# Designing a minibinder for a putative bacterial pterin-4-alpha-carbinolamine dehydratase

Target sequence: MPELLTSTAKEFALAELPHWTLSEDGNAIERTFTFRSFARAFGFMASTAILAEKMNHHPTWTNTYNKVDVLLTTHDAGGLTELDFKLARKLDRLCEA

Starting binder sequence: SDEELFEAKRRFEEKLKELKEEDPEIYSLASVLYAVVEAQEEIIDDPDFAKRQLEVVLEELDS

The two are predicted to dock like this:
Amino acid sequence: MPELLTSTAKEFALAELPHWTLSEDGNAIERTFTFRSFARAFGFMASTAILAEKMNHHPTWTNTYNKVDVLLTTHDAGGLTELDFKLARKLDRLCEA
Amino acid sequence: SDEELFEAKRRFEEKLKELKEEDPEIYSLASVLYAVVEAQEEIIDDPDFAKRQLEVVLEELDS
């Protein structure tokens, strides 16, 4: 089981993820992905499902039309682990030009 | 480009053949993504977005 990240490790990881926000309790990271259409948002979710299943690490998320609100945390660890940041980086890559 | 998307689709189809035998649950999800990409080609004409979905997923499946 991956271990909780230290405050310093979280700071370094977040520096590379400018679109993600640390939750107030420091135990999750969040990003809202906004697309030009539902078809793109759905494709993002379908892509994410495969990444999540392969990693055995799944997001908490809500889709509203062209928006996908994503929250990442490692429930069994009680906070943030490397898995959360690894998945966040992969999700960002789905949206890079 | 359309050419880059065609190549990404070809690679993904080869991966699907492997997954069908090796990992049926991932195969099912990957099949859904492929259908979504084909729908996107018809509807939104954005080959770079479609390509990126396939390539990011392929990288994870190949690791």

Every structure and binding outcome here is a computed prediction, not a measurement.

## The two binding helices and their connecting loop

Problem: With the starting binder as the baseline, what does Leu33Ile/Asp46Gln do, in helix 2 and the following loop?

Solution: The mutant is predicted to bind far worse. Binder Leu33 originally rests against target Ala46, Ser47 and Ile50, while binder Asp46 forms salt bridges with target Arg36 and Arg40. Altered branching or lost charge could matter, but the mutant cannot be placed reliably enough to tell.

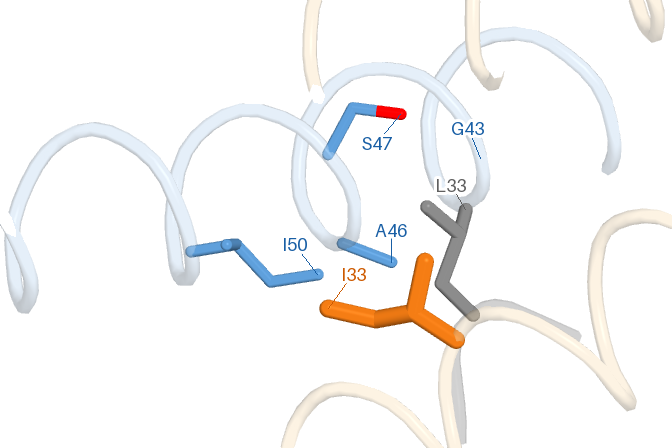
Leu33Ile beside target Gly43, Ala46, Ser47 and Ile50, with the old side chain gray, the new one orange and target residues blue. Only one of the repeated predictions is pictured each time, with dashes for its possible hydrogen bonds; the text goes by what most predictions agree on, which may be fewer bonds.

Problem: How does Leu29Tyr/Glu60Arg fare, changing helices 2 and 3?

Solution: The calculation strongly disfavors it and gives no trustworthy arrangement. In the baseline, binder Leu29 touches target Ile50 and Glu53, and binder Glu60 pairs with target Lys90. Arginine might repel that lysine, though the mutations cannot be separated.

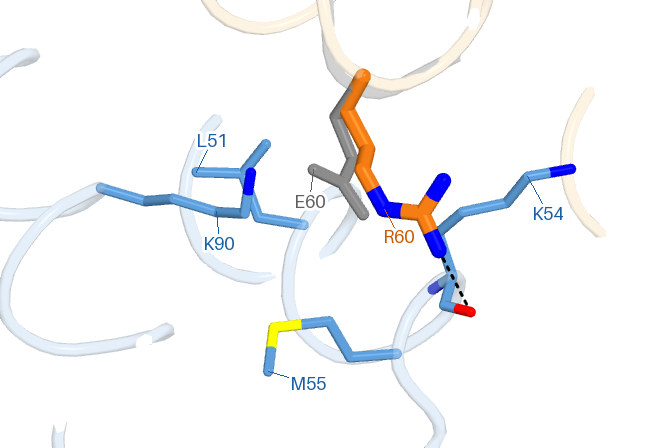
Glu60Arg with target Leu51, Lys54, Met55 and Lys90.

Problem: What follows from Glu25Tyr/Leu33Ala, both in helix 2?

Solution: The modelled interaction gets much weaker. Tyrosine replaces a like-charge encounter with target Glu53 by a hydrogen bond, but alanine, while still touching target Ala46 and Ile50, misses Ser47. The lost bulk may outweigh the new bond.

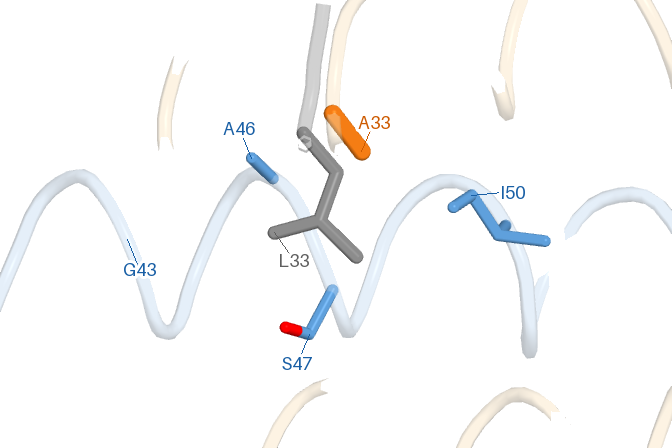
Leu33Ala with target Gly43, Ala46, Ser47 and Ile50.

Problem: And Glu25Ala/Gln40Leu, toward opposite ends of helix 2?

Solution: This is a better predicted binder and becomes the baseline. Alanine removes the negative charge near target Glu53. Leucine trades a hydrogen bond to the backbone of target Ala39 for packing against Ala39 and Arg40. Either mutation could be responsible. Binder Gln53 also gains hydrogen bonds to target Ser47 and the Leu94 backbone.

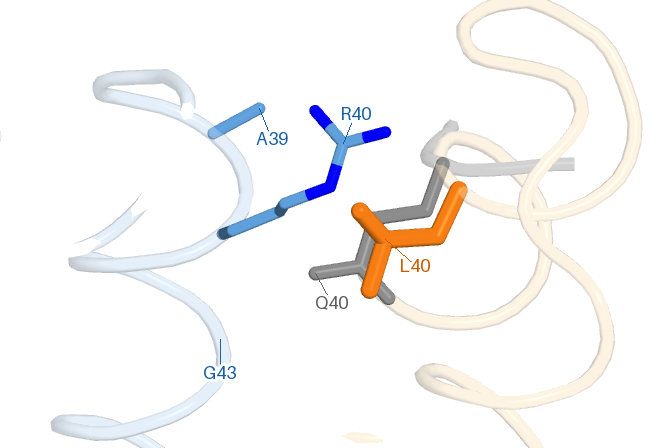
Gln40Leu with target Ala39, Arg40 and Gly43.

## Around target Ile50 and Arg93

Problem: What does Ala30Tyr/Glu59Asp do, in helices 2 and 3?

Solution: By the model, this mutant is far less likely to bind. Aspartate keeps glutamate's salt bridge with target Arg93. Tyrosine leans on target Ile50, which alanine only grazes, while binder Leu61 loses its contact there, perhaps crowded out by the ring.

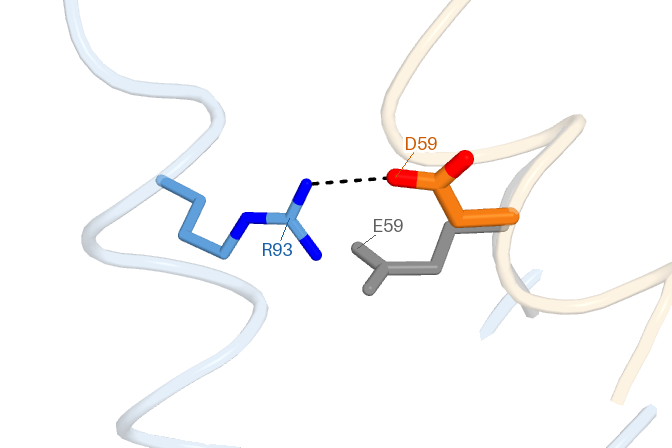
Glu59Asp with target Arg93.

Problem: How does Val56Leu, in helix 3, compare with the baseline?

Solution: It is a much poorer predicted binder. Both side chains touch target Arg93 and Leu94, and binder Arg52 even gains a hydrogen bond to the backbone of target Arg93. The contacts do not explain the drop.

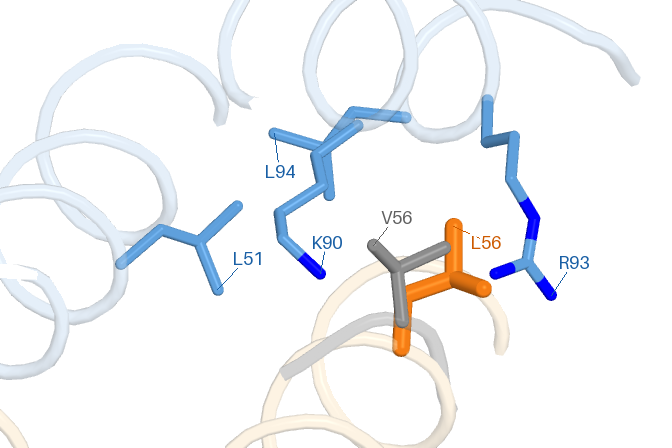
Val56Leu with target Leu51, Lys90, Arg93 and Leu94.

Problem: What about Leu29Thr, in helix 2?

Solution: Predicted binding is far worse. Leucine spans target Ala49, Ile50 and Glu53, whereas the smaller, more polar threonine reaches only Glu53, probably leaving a hydrophobic patch uncovered.

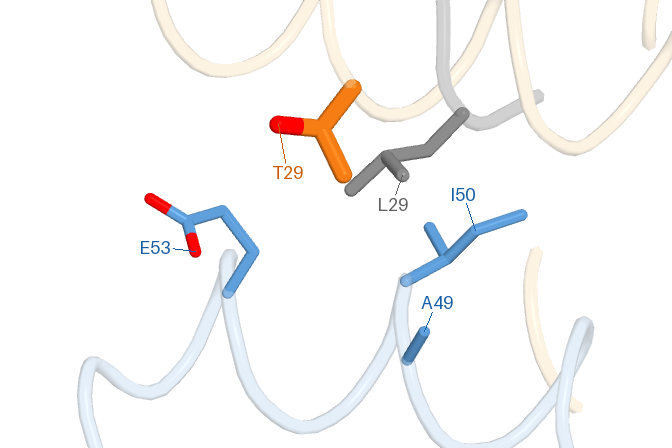
Leu29Thr with target Ala49, Ile50 and Glu53.

Problem: How does Ala30Met/Glu59Asp turn out?

Solution: The calculation favors it, and both mutations join the baseline. Methionine settles against target Ile50, as does binder Ile26. Aspartate retains the bridge to target Arg93, which binder Glu60 now shares. Only binder position 30 differs from Ala30Tyr/Glu59Asp, suggesting that a flexible chain fits where a rigid ring does not. Aspartate's own effect is unknown.

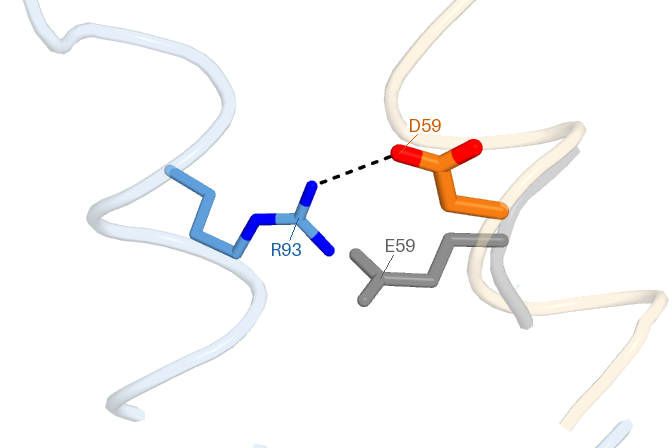
Glu59Asp beside target Arg93.

## Around target Ser47

Problem: What happens with Val57Thr, in helix 3?

Solution: The modelled interaction gets weaker. Valine contacts target Ser47 and Ile50, and threonine keeps only Ile50. Binder Ile26 and Leu61 lose touch with that isoleucine, although new contacts form elsewhere. Threonine resembles valine in shape, so its polarity is the likely cost.

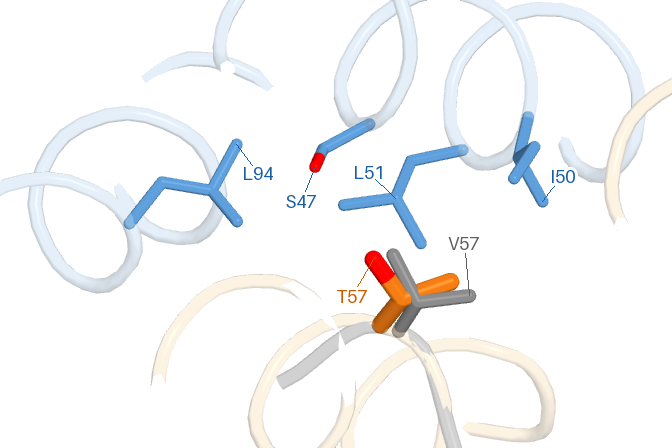
Val57Thr with target Ser47, Ile50, Leu51 and Leu94.

Problem: One helical turn earlier, what does Gln53His do?

Solution: The mutant is strongly disfavored by the calculation. Glutamine hydrogen-bonds to target Ser47 and the Leu94 backbone. Histidine touches both residues without those bonds, probably because its ring cannot match the amide's geometry.

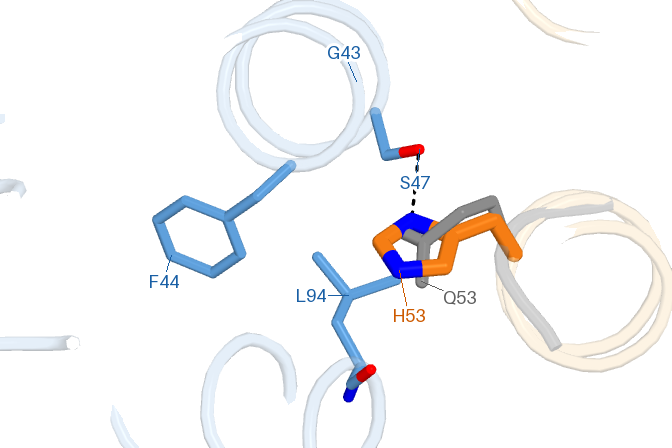
Gln53His with target Gly43, Phe44, Ser47 and Leu94.

Problem: And Ile26Asn/Gln53Leu, across both helices?

Solution: It is predicted to bind much worse. Asparagine gives up isoleucine's contacts with target Ile50, Glu53 and Lys54. Leucine touches target Gly43 and has a backbone hydrogen bond with Ser47, but its side chain cannot reproduce glutamine's bonds. Both losses may contribute.

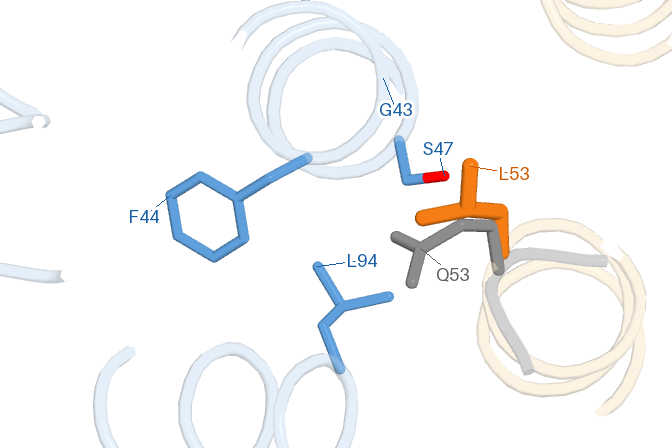
Gln53Leu with target Gly43, Phe44, Ser47 and Leu94.

## The loop, helix 2 and the interface edges

Problem: What does Asp46Pro do in the binder's loop?

Solution: The modelled interaction gets stronger, making this the new baseline. Proline only brushes target Arg36 and Arg40, surrendering aspartate's salt bridges. However, binder Asp45 takes over the bridge to target Arg40, and binder Val36 and Phe49 reach target Gly43 and Phe44, respectively. Proline may hold the loop in a better-fitting shape.

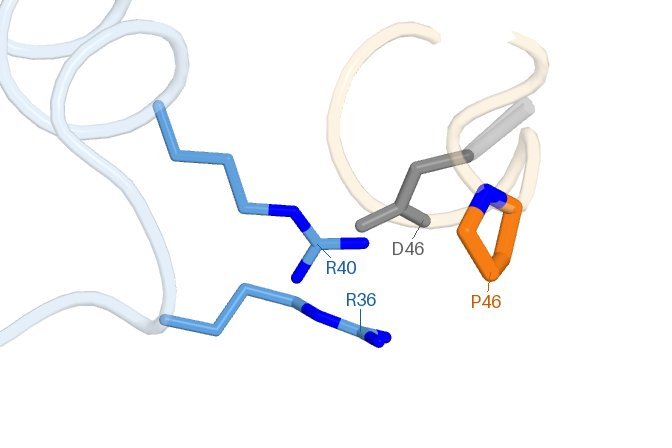
Asp46Pro with target Arg36 and Arg40.

Problem: How does Leu33Phe fare, midway along helix 2?

Solution: It makes a far poorer predicted binder. The ring meets target Ala46, Ser47 and Ile50 just as leucine does, but binder Leu29, Val36 and Asp45 lose their respective contacts with target Ala49, Gly43 and Arg40. The extra bulk may unseat the helix.

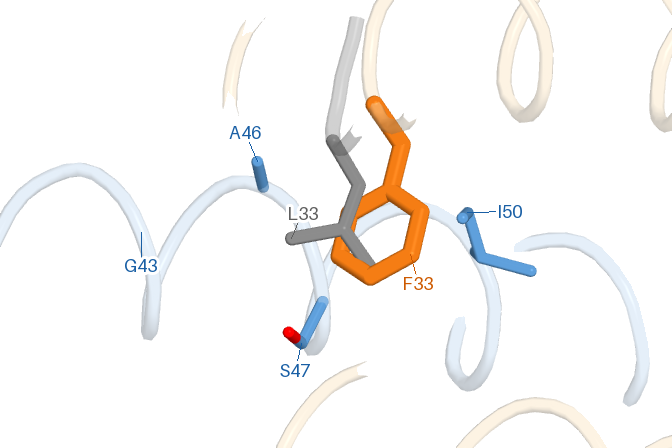
Leu33Phe with target Gly43, Ala46, Ser47 and Ile50.

Problem: What about Leu40Phe, nearer the loop?

Solution: Binding is less likely, by the model. Either side chain touches target Ala39, and binder Glu42 gains contacts nearby. Yet binder Val36, Asp45 and Phe49 lose the contacts that came with the proline, suggesting that the ring shifts this end of the interface.

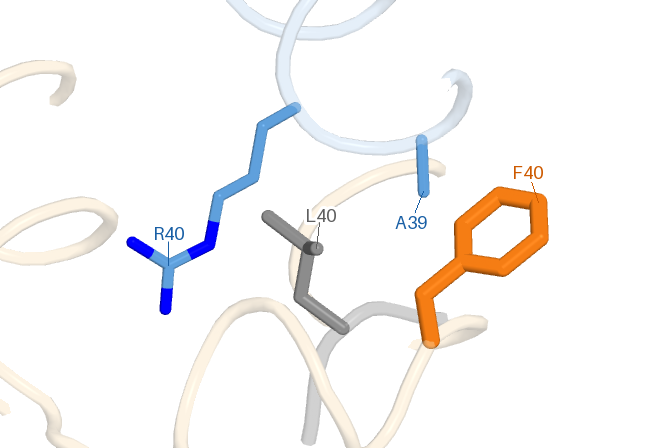
Leu40Phe with target Ala39 and Arg40.

Problem: What follows from Leu33Ser/Ile43Tyr, both in helix 2?

Solution: The modelled interaction weakens greatly. Serine retains target Ala46 but loses Ser47 and Ile50. Tyrosine finds no lasting partner where isoleucine skims target Ala39. Lost hydrophobic packing at binder position 33 is a plausible cause, though it is not isolated.

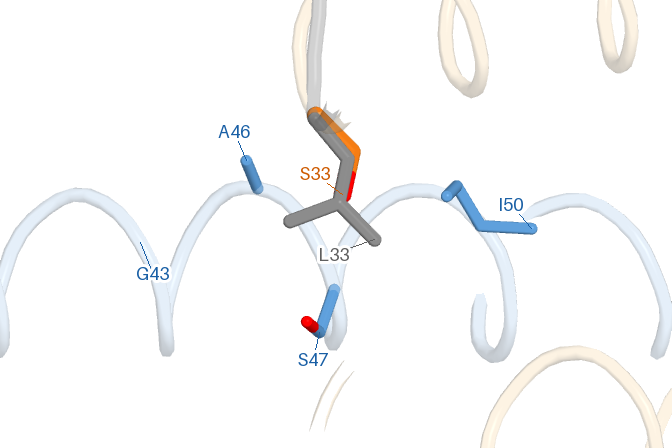
Leu33Ser with target Gly43, Ala46, Ser47 and Ile50.

Problem: What happens when Ala25Glu restores a starting residue in helix 2?

Solution: Predicted binding is about the same, and the baseline keeps alanine. Glutamate again puts a like charge near target Glu53, which alanine scarcely touches. This apparently costs little, suggesting that Gln40Leu accounts for the gain from Glu25Ala/Gln40Leu, although the baseline has since changed.

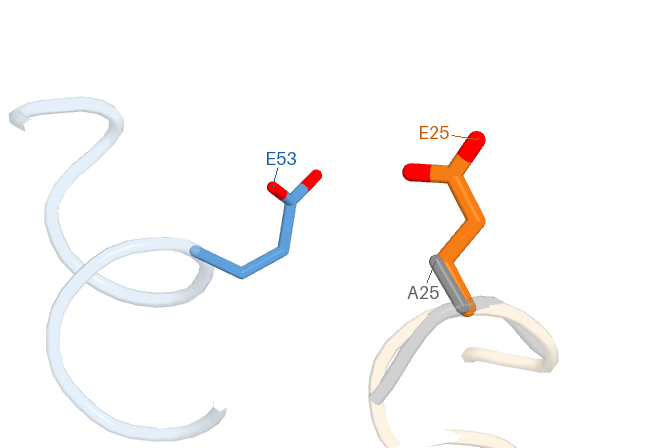
Ala25Glu with target Glu53.

Problem: How does Leu40Lys/Leu61Lys do, near the ends of helices 2 and 3?

Solution: The calculation heavily disfavors it. Binder Lys40 loses leucine's contact with target Ala39. Binder Lys61 leaves target Ile50 and Lys54 and only grazes Lys90. Both mutations replace hydrophobic packing with positive charge near basic target residues, so either could hurt.

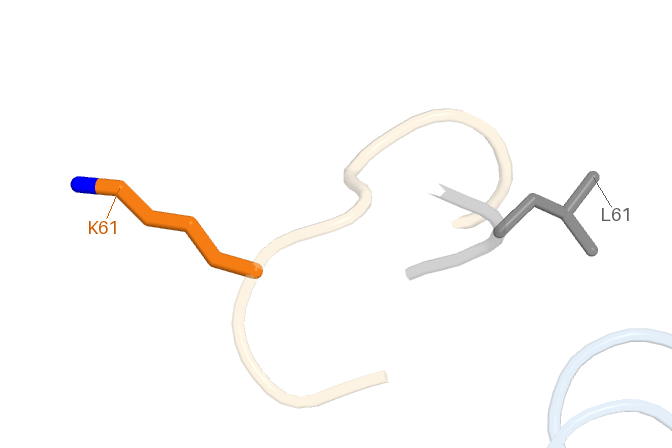
Leu61Lys, with the old binder laid onto the new pose and no target residue close enough to draw.

## The whole interface

The best design carries Glu25Ala/Ala30Met/Gln40Leu/Asp46Pro/Glu59Asp. It is predicted to bind far better than the start, with a confidently modelled interface.

Final binder sequence: SDEELFEAKRRFEEKLKELKEEDPAIYSLMSVLYAVVEALEEIIDPPDFAKRQLEVVLDELDS

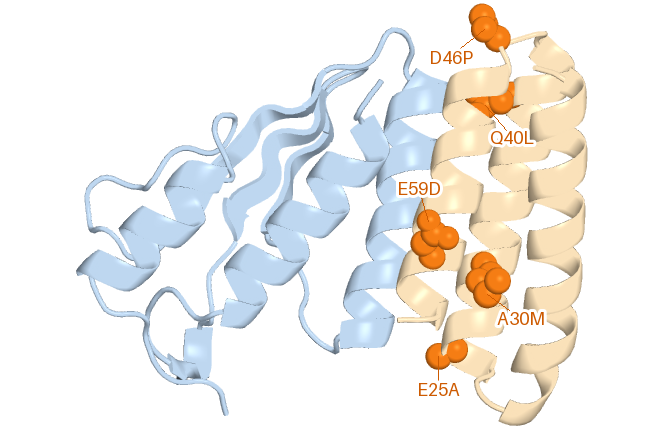
The final complex, with the target pale blue, the binder pale orange and side chains that differ from the start as orange spheres.

The predictions favor closely fitted, nonaromatic hydrophobic side chains around target Ile50, supplied by binder Ile26, Leu29, Met30, Leu33, Val57 and Leu61. They also prefer binder Leu40 against target Ala39, and binder Val56 against target Arg93 and Leu94.

Among polar contacts, they favor binder Gln53 bonding to target Ser47 and the Leu94 backbone. Acidic binder residues meet the basic edges of the site: Asp45 faces target Arg40, while Asp59 and Glu60 face the target's Lys90 and Arg93 patch. Proline is preferred at binder position 46, and position 25 accepts alanine or glutamate.

In the binder, the predictions argue against aromatic rings at positions 30, 33 and 40, leucine at 56, and small or polar replacements within the hydrophobic cluster. Added positive charge near the target's basic edges also looks unfavorable, though that evidence comes only from double mutants.